User: How does a small protein grip a site that mixes positive charges, oily side chains and exposed backbone? The target is an N-acetyltransferase domain-containing protein from Gluconobacter wancherniae, and the binder is a 64-residue minibinder.

Target: MGKKKAPDYSITDIRLEDCLPIRQRVLGPTLTQDECRVPHDETACHLGGYLNSDLIACVSLFRLDADTVQLRKFAVLPEFQGHGLGSLIIQSTFERCREQGFSLMTLDARVTATRFYDKHGMTPVGDIFFKGTIKHIRMIKPL

Starting binder: MLTPKEQFEKLVAQYWEASFEFAKNFGPEEFSEMDDFFMKKVEEHEKKNPGIDLDDYYIFEINL

This is the structural model for those sequences.
């Protein structure tokens, strides 16, 4: 039986400018918000996670071709991590992209993150590579 | 006195702080060693606290 008063998490489209403070705070605290922009942000789909009226998470979706979408810049504010919100967001993102007609999702995961994506049905492809000093592996999921 | 959850949150905060420092000041071998150390600590924490999903704390990108 569910709780009588549960937090109201929701996931909705947001604007790029809504993502930037969260990207800065979680992913790049030494950068300005403008420096947290990435190529093609202006045409990407950005999703936000809300707790009631507070925006606490974001993720961005970049079309690579007619069938393939890339997930980047997934972030949950530190005080809201560890409560399953990341899992909720990733599952909602898969469903959103499936509804939009994509058949394949890809992302570049840090090697320490592969366990999370694996349990959500993503599998590694190709070799380990570096972005700067940080080991990554590409992961994919049929949608 | 820290709960198991609070202990892990402290470990994660230390890992993030170190990650930005290592990405800035060290090479890929040193960063990889730090990642290995962190994952060893995650595994140790999971053994002591089975059934806890800890991945939701640390899986995000690092922007440089």
């Amino acid at each position: 039986m569910g709780k009588k008063k549960a937090p109201d998490y929701s996931i909705t489209d947001i604007r790029l400018e809504d993502c930037l403070p969260i990207r800065q705070r979680v992913l790049g605290p030494t950068l300005t918000q403008d420096e947290c922009r990435v190529p093609h942000d202006e045409t990407a789909c950005h999703l936000g996670g809300y707790l009631n009226s507070d925006l606490i998470a974001c993720v961005s979706l970049f079309r690579l071709d007619a069938d393939t979408v890339q997930l980047r810049k997934f972030a949950v504010l530190p005080e809201f991590q560890g409560h399953g919100l990341g899992s909720l967001i990733i599952q909602s993102t898969f469903e959103r992209c499936r509804e939009q007609g994509f058949s394949l999702m890809t992302l570049d995961a840090r090697v320490t993150a592969t366990r999370f994506y694996d349990k959500h049905g993503m599998t590694p492809v190709g070799d380990i590579f570096f972005k700067g000093t940080i080991k990554h592996i590409r992961m994919i999921k049929p949608l | 006195m820290l709960t198991p959850k609070e202990q892990f949150e402290k470990l994660v905060a230390q890992y993030w702080e170190a990650s930005f420092e290592f990405a800035k000041n060290f090479g890929p071998e040193e960063f990889s060693e730090m990642d290995d150390f962190f994952m060893k600590k995650v595994e140790e924490h999971e053994k002591k606290n089975p059934g806890i999903d800890l991945d939701d704390y640390y899986i995000f990108e690092i922007n440089l």

Expert: It has to cover the oily surfaces while finding partners for the polar groups it buries. The starting binder sets two helices against the target and runs its tail past target F74, R110 and F116, with acidic side chains meeting target R72, K73, R115 and K119. Every structure and binding outcome here is computed rather than measured.

User: Is binding impaired by Y57F with I62V in the binder?

Expert: Yes, severely, by prediction. In the starting tail, Y57 lies against target Q81 and G82, and I62 against target R110 and I134. The variant loses only a hydroxyl and a methyl group, yet has no reliable pose, so neither loss can be singled out.

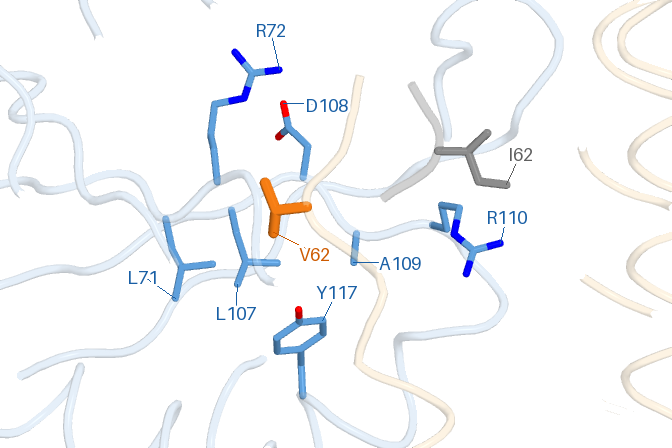
I62V near target R72, R110 and Y117, with the old side chain gray, the new one orange and target residues blue. These views use one predicted model apiece and draw its polar contacts as dashes; only those that persist from model to model count as bonds in the text.

User: What is the expected affinity change for the F31I, D56I, Y58R variant?

Expert: A large decrease, with no dependable pose. Binder F31 covers target T133 and I134, D56 hydrogen-bonds to the backbone of target G84, L85 and G86, and Y58 touches target R110 and T112. Isoleucine cannot reproduce the aspartate's side-chain bonds, and arginine may be repelled by R110. The starting design stays.

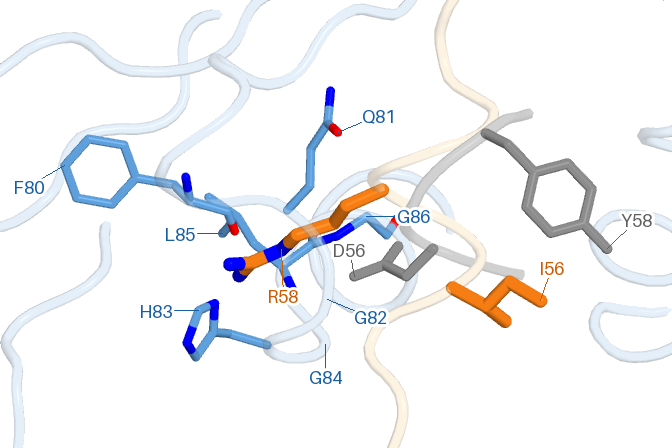
D56I and Y58R, with target Q81, G82, G84, L85 and G86.

User: I'm thinking about D35E, E43K and D53S for the binder. Worth it?

Expert: Probably, yes. A gain in binding is predicted. On the second helix, D35 simply rests on target T112, whereas the longer E35 hydrogen-bonds to it and forms a salt bridge with target R110. Binder position 43 goes from grazing target R115 to no lasting contact. In the loop, S53 trades the aspartate's salt bridge with target K119 for a hydrogen bond to R115. The extra reach of E35 is a plausible cause, though it is not isolated. All three substitutions carry forward.

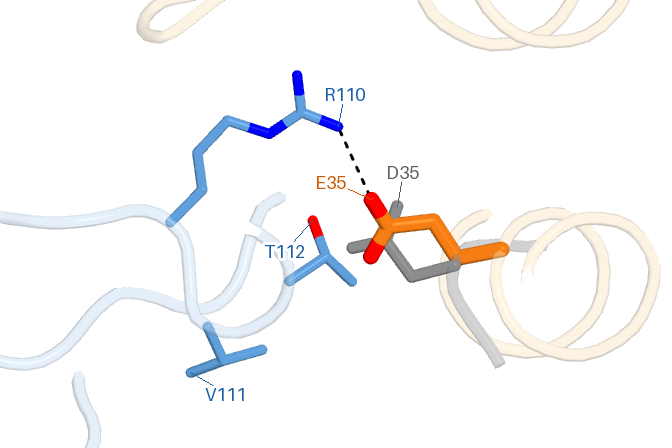
D35E beside target R110, V111 and T112.

User: Does F31Y compromise binding relative to the best design so far?

Expert: No, it's a predicted improvement. On the second helix, F31 now touches only target I134. Tyrosine keeps that contact, adds target T133 and hydrogen-bonds to target R110, although binder Y15 loses a bond to target T112. This substitution stands alone, so the likely lesson is that a hydroxyl suits a ring lying between a nonpolar side chain and an arginine. Y31 is kept.

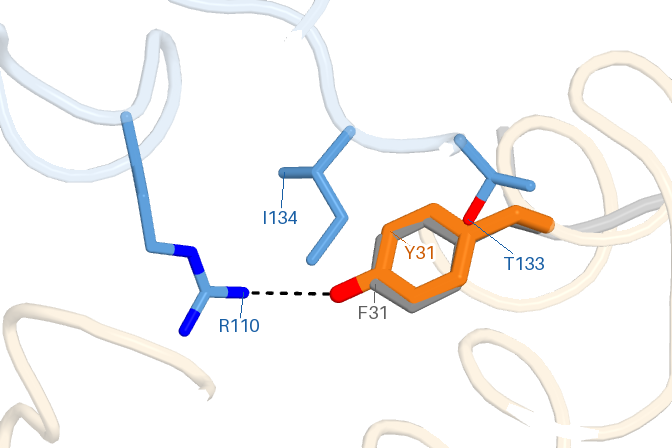
F31Y beside target R110, T133 and I134.

User: How would you describe the impact of E35M with I62V on binding?

Expert: Strongly negative, most likely, with no credible pose. Methionine lacks the carboxylate that binder E35 offers target R110 and T112, and valine has less reach toward target I134 than I62. Either could be responsible.

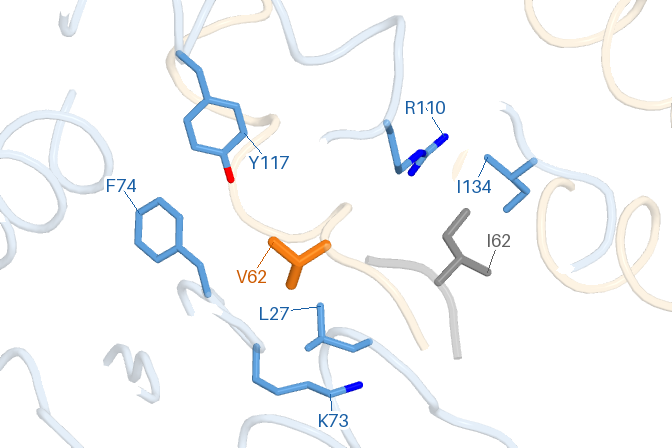
I62V with target L27, K73, R110 and I134.

User: Is binding impaired by F26M, D55Q and Y57Q?

Expert: Yes, heavily in the prediction, which finds no settled pose. Binder F26, between the helices, only brushes target T133. D55, however, forms salt bridges with target R115 and K119 that neutral glutamine cannot make, and Y57Q removes the ring from target Q81 and G82.

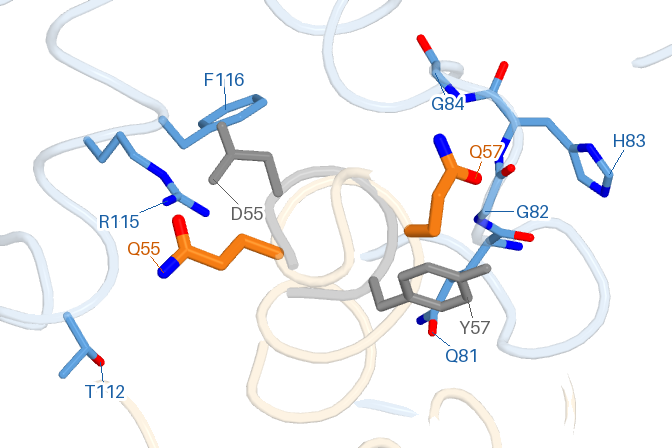
Y57Q and D55Q, with target Q81, G82, R115 and F116.

User: What affinity change is expected for Y31I, E35W and D55L?

Expert: A steep decrease, and the pose is uncertain. Binder Y31 and E35 engage target R110, while D55 pairs with target R115 and K119. Hydrophobic replacements would probably leave those positive charges poorly compensated.

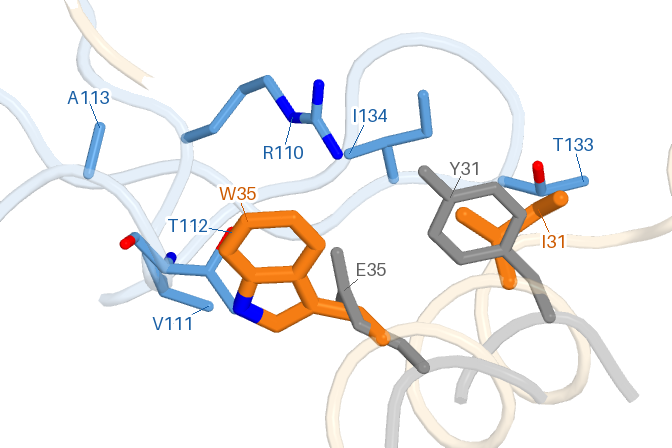
Y31I and E35W near target R110, T112, T133 and I134.

User: What about F26N, E46Q and D56H? Worth it?

Expert: Probably not; binding is predicted to fall sharply, without a trustworthy pose. Binder F26 has little contact to lose, but E46Q neutralizes the second helix's salt bridge to target R115. D56 now sits against target G82, bonded backbone to backbone, and a histidine ring might disturb that close approach.

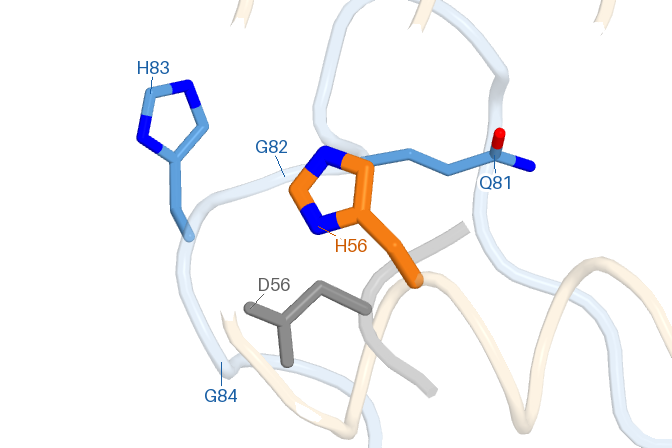
D56H beside target Q81, G82, H83 and G84.

User: Do S19Y and D56L compromise binding?

Expert: Yes, the prediction is far weaker and has no clear pose. Binder S19, on the first helix, just grazes target R110, where tyrosine could crowd its neighbors. Leucine at binder position 56 brings a nonpolar group to the polar backbone around target G82. Their effects cannot be separated.

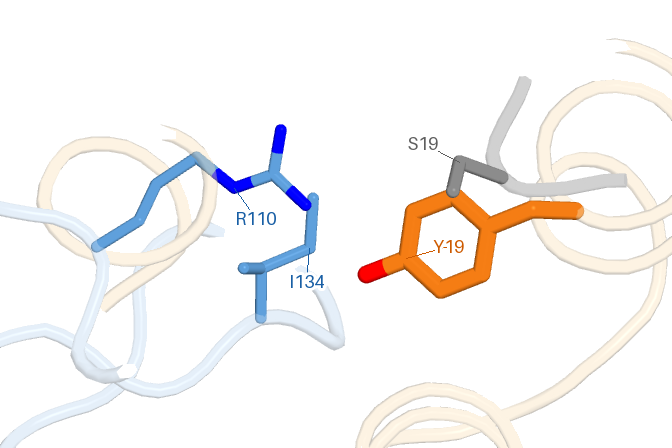
S19Y near target R110 and I134.

User: How would you describe the impact of V42I with Y58Q?

Expert: Positive, most likely. Binder position 42, on the second helix, makes no lasting target contact as either residue. In the tail, Y58 hydrogen-bonds to target R110, T112 and the A113 backbone. Q58 keeps a bond to R110, bonds to the T112 backbone and still touches A113. Binder Y15 regains its bond to T112 and W16 settles against R110, while Y31 loses its R110 bond. A slimmer polar side chain may fit this busy spot better, though I42 could help within the binder's fold. Both carry forward.

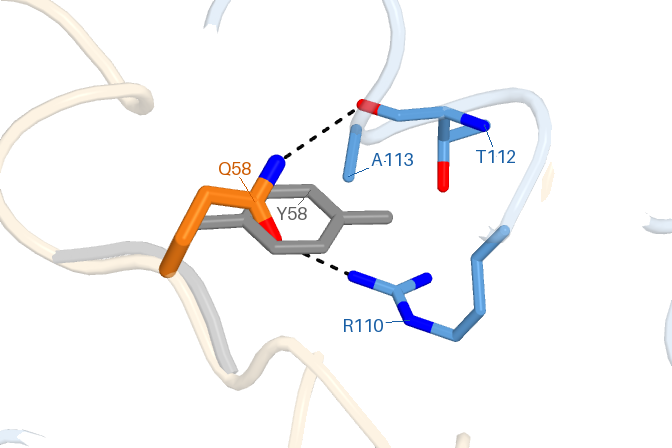
Y58Q beside target R110, T112 and A113.

User: Is binding impaired by W16E, Y31S and I59Q?

Expert: Yes, predicted binding drops greatly and the pose changes. Binder position 16 leaves target R110 for P39 and a salt bridge with R72. S31 loses target I134 and barely reaches R138. Tail position 59 moves from target V26 to L27 and K73, keeping its backbone bond to R110. The new polar contacts apparently do not repay the lost packing.

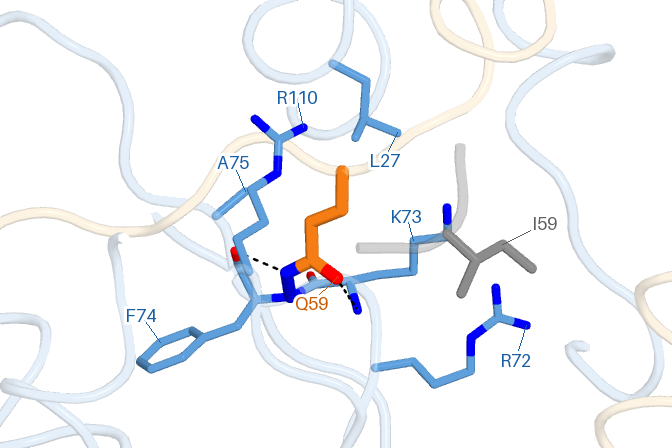
I59Q with target L27, K73 and R110.

User: What is the expected affinity change for K5G with Y57I?

Expert: A large decrease, with no convincing pose. Binder K5, on the first helix, hydrogen-bonds to the backbone of target G82, and Y57 lies against Q81 and G82. Glycine removes that bonding side chain and may loosen the helix, while isoleucine lacks the flat ring.

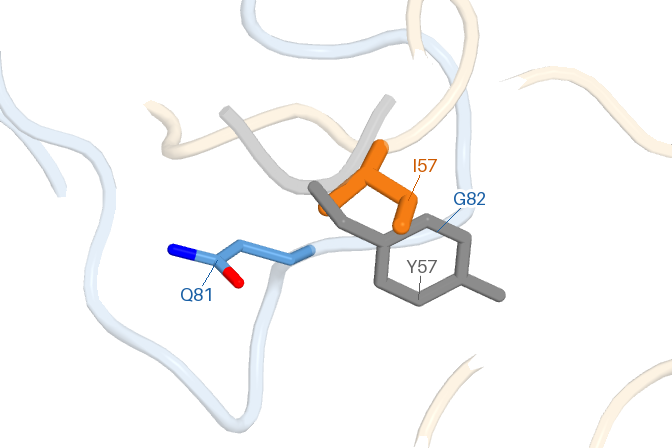
Y57I beside target Q81 and G82.

User: I'm considering Y31T with E35L. Worth it?

Expert: Probably not; a major loss of binding is predicted, and no pose is well supported. Threonine has a hydroxyl but probably lacks the reach of binder Y31 toward target I134. Leucine cannot replace the polar bonds from binder E35 to target R110 and T112.

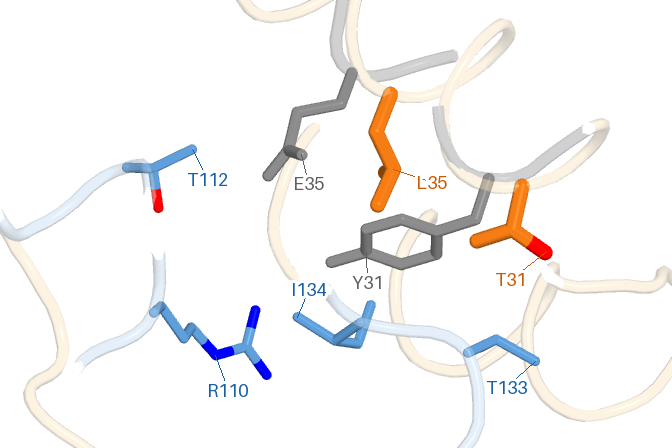
Y31T and E35L near target R110, T112, T133 and I134.

User: Do E35W, E46Q and I59V compromise binding?

Expert: Yes, substantially, in a prediction where the binder shifts. W35 and Q46 make no stable target contact, so their salt bridges to target R110 and R115 are gone. V59 loses target V26 and the backbone bond to R110, and only skims Q81. Binder W16 moves to target V26 and P78. The acids may help position the binder, though I59V could also contribute.

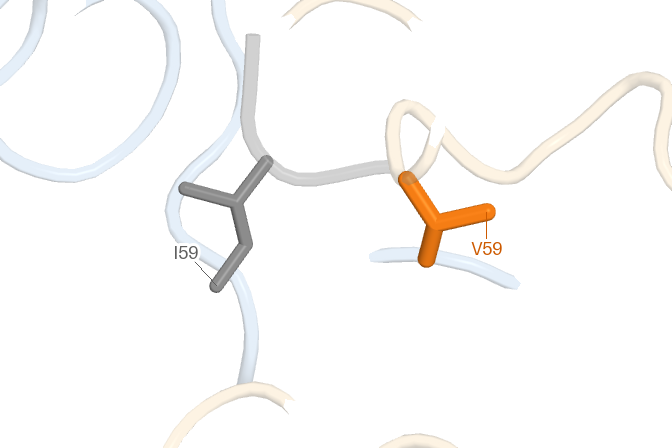
I59V, with no target residue close enough to be drawn.

User: What impact would P28V, E61L and I62V have?

Expert: A strongly negative one, most likely. On the second helix, V28 touches target F130 and T133 just as proline does. The tail changes more: L61 loses the glutamate's salt bridge and backbone bond to target K73 and hovers near F74 and F116, while V62 leaves target R110 and I134 for F74. That suggests the tail has slipped out of place.

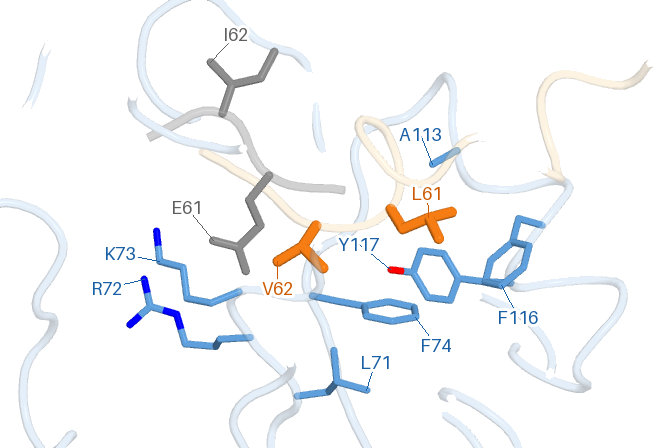
E61L and I62V, with target K73, F74, F116 and Y117.

User: Is binding impaired by E35H, Y57Q and F60W?

Expert: Yes, the predicted loss is large, and the pose is unresolved. Histidine removes the negative charge facing target R110, and glutamine removes the ring beside target Q81. Binder F60 by now nestles among target F74, F116 and Y117, where tryptophan may be too bulky, although this trial cannot establish that.

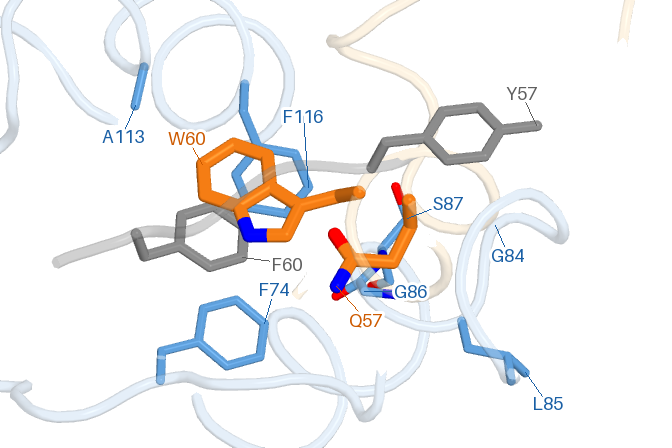
F60W and Y57Q, with target F74, G84, A113 and F116.

User: What affinity change is expected for Y31V, Y57L and N63Q?

Expert: A large decrease, with no reliable placement. The binder loses the rings lying on target I134 and on Q81 and G82. Tail residue N63 bonds backbone to backbone with target L27 and also hydrogen-bonds to K73; the longer glutamine might upset that spacing.

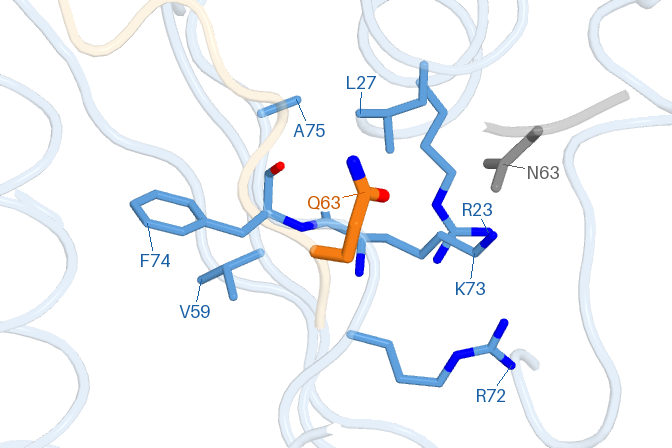
N63Q near target L27, R72 and K73.

User: How about L64E? Worth it?

Expert: Probably not; binding is predicted to fall a long way. The binder's terminal leucine scarcely touches target L31, and glutamate instead lies against target K131 without a salt bridge. These contacts do not explain so large a loss from one substitution.

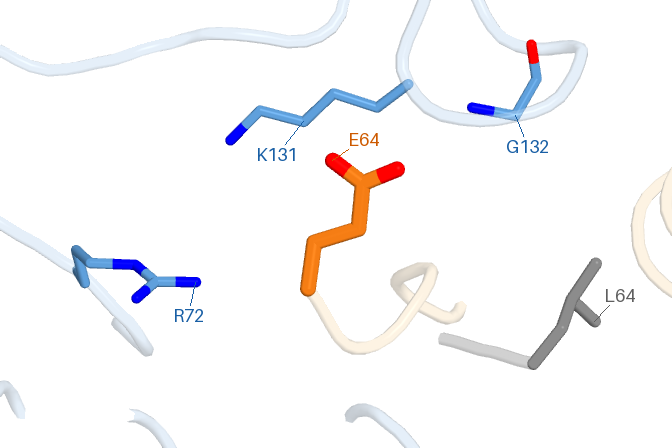
L64E near target R72, K131 and G132.

User: Do F60Y and E61A compromise binding relative to the best design so far?

Expert: Yes, greatly, by prediction. Binder Y60 keeps the phenylalanine's contacts with target F74, F116 and Y117. A61 loses the glutamate's hold on target L27 and K73, making a backbone bond to Y117 instead. Binder Q58 and I59 lose their bonds to target R110, though Y31 regains one. The missing acid is a plausible cause, but the added hydroxyl may also cost something.

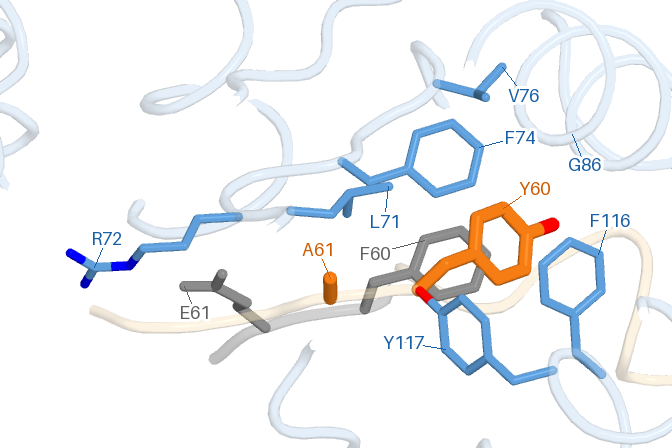
F60Y and E61A, with target R72, F74, F116 and Y117.

User: Which design comes out best overall?

Expert: The one carrying F31Y, D35E, V42I, E43K, D53S and Y58Q. It is predicted to bind far better than the start, with a confidently modelled interface.

Final binder: MLTPKEQFEKLVAQYWEASFEFAKNFGPEEYSEMEDFFMKKIKEHEKKNPGISLDDYQIFEINL

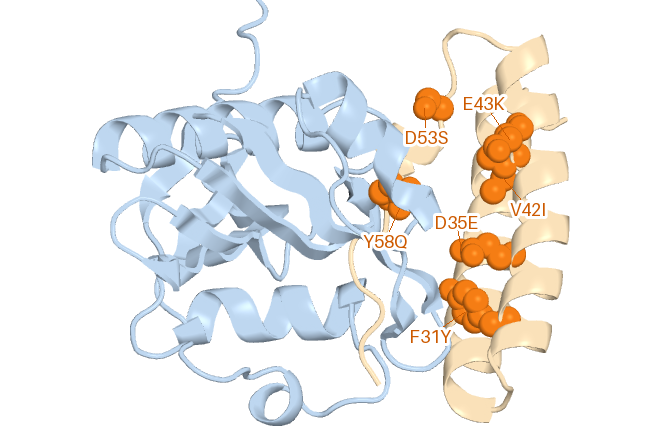
The final complex, with the target pale blue, the binder pale orange and side chains that differ from the start as orange spheres.

User: So what does this target want from a binder?

Expert: The predictions favor acids placed to reach its positive charges: binder E35 at target R110, E46 at R115, D55 at R115 and K119, and E61 at K73. They also favor polar partners around target R110 and T112, such as binder Q58 and Y15, and a tyrosine at binder position 31, over target I134.

The preferred tail combines backbone hydrogen bonds, from binder D56, I59 and N63, with close packing: Y57 on target Q81 and G82, I59 on V26, F60 among F74, F116 and Y117, and I62 against R110 and I134.

The predictions disfavor neutralizing the acids at binder positions 35, 46, 55 and 61, removing the ring at 31, replacing D56 or Y57, shortening I62, or putting glutamate at 64. Apart from L64E, these warnings come from combined substitutions, so the cost of each alone remains uncertain.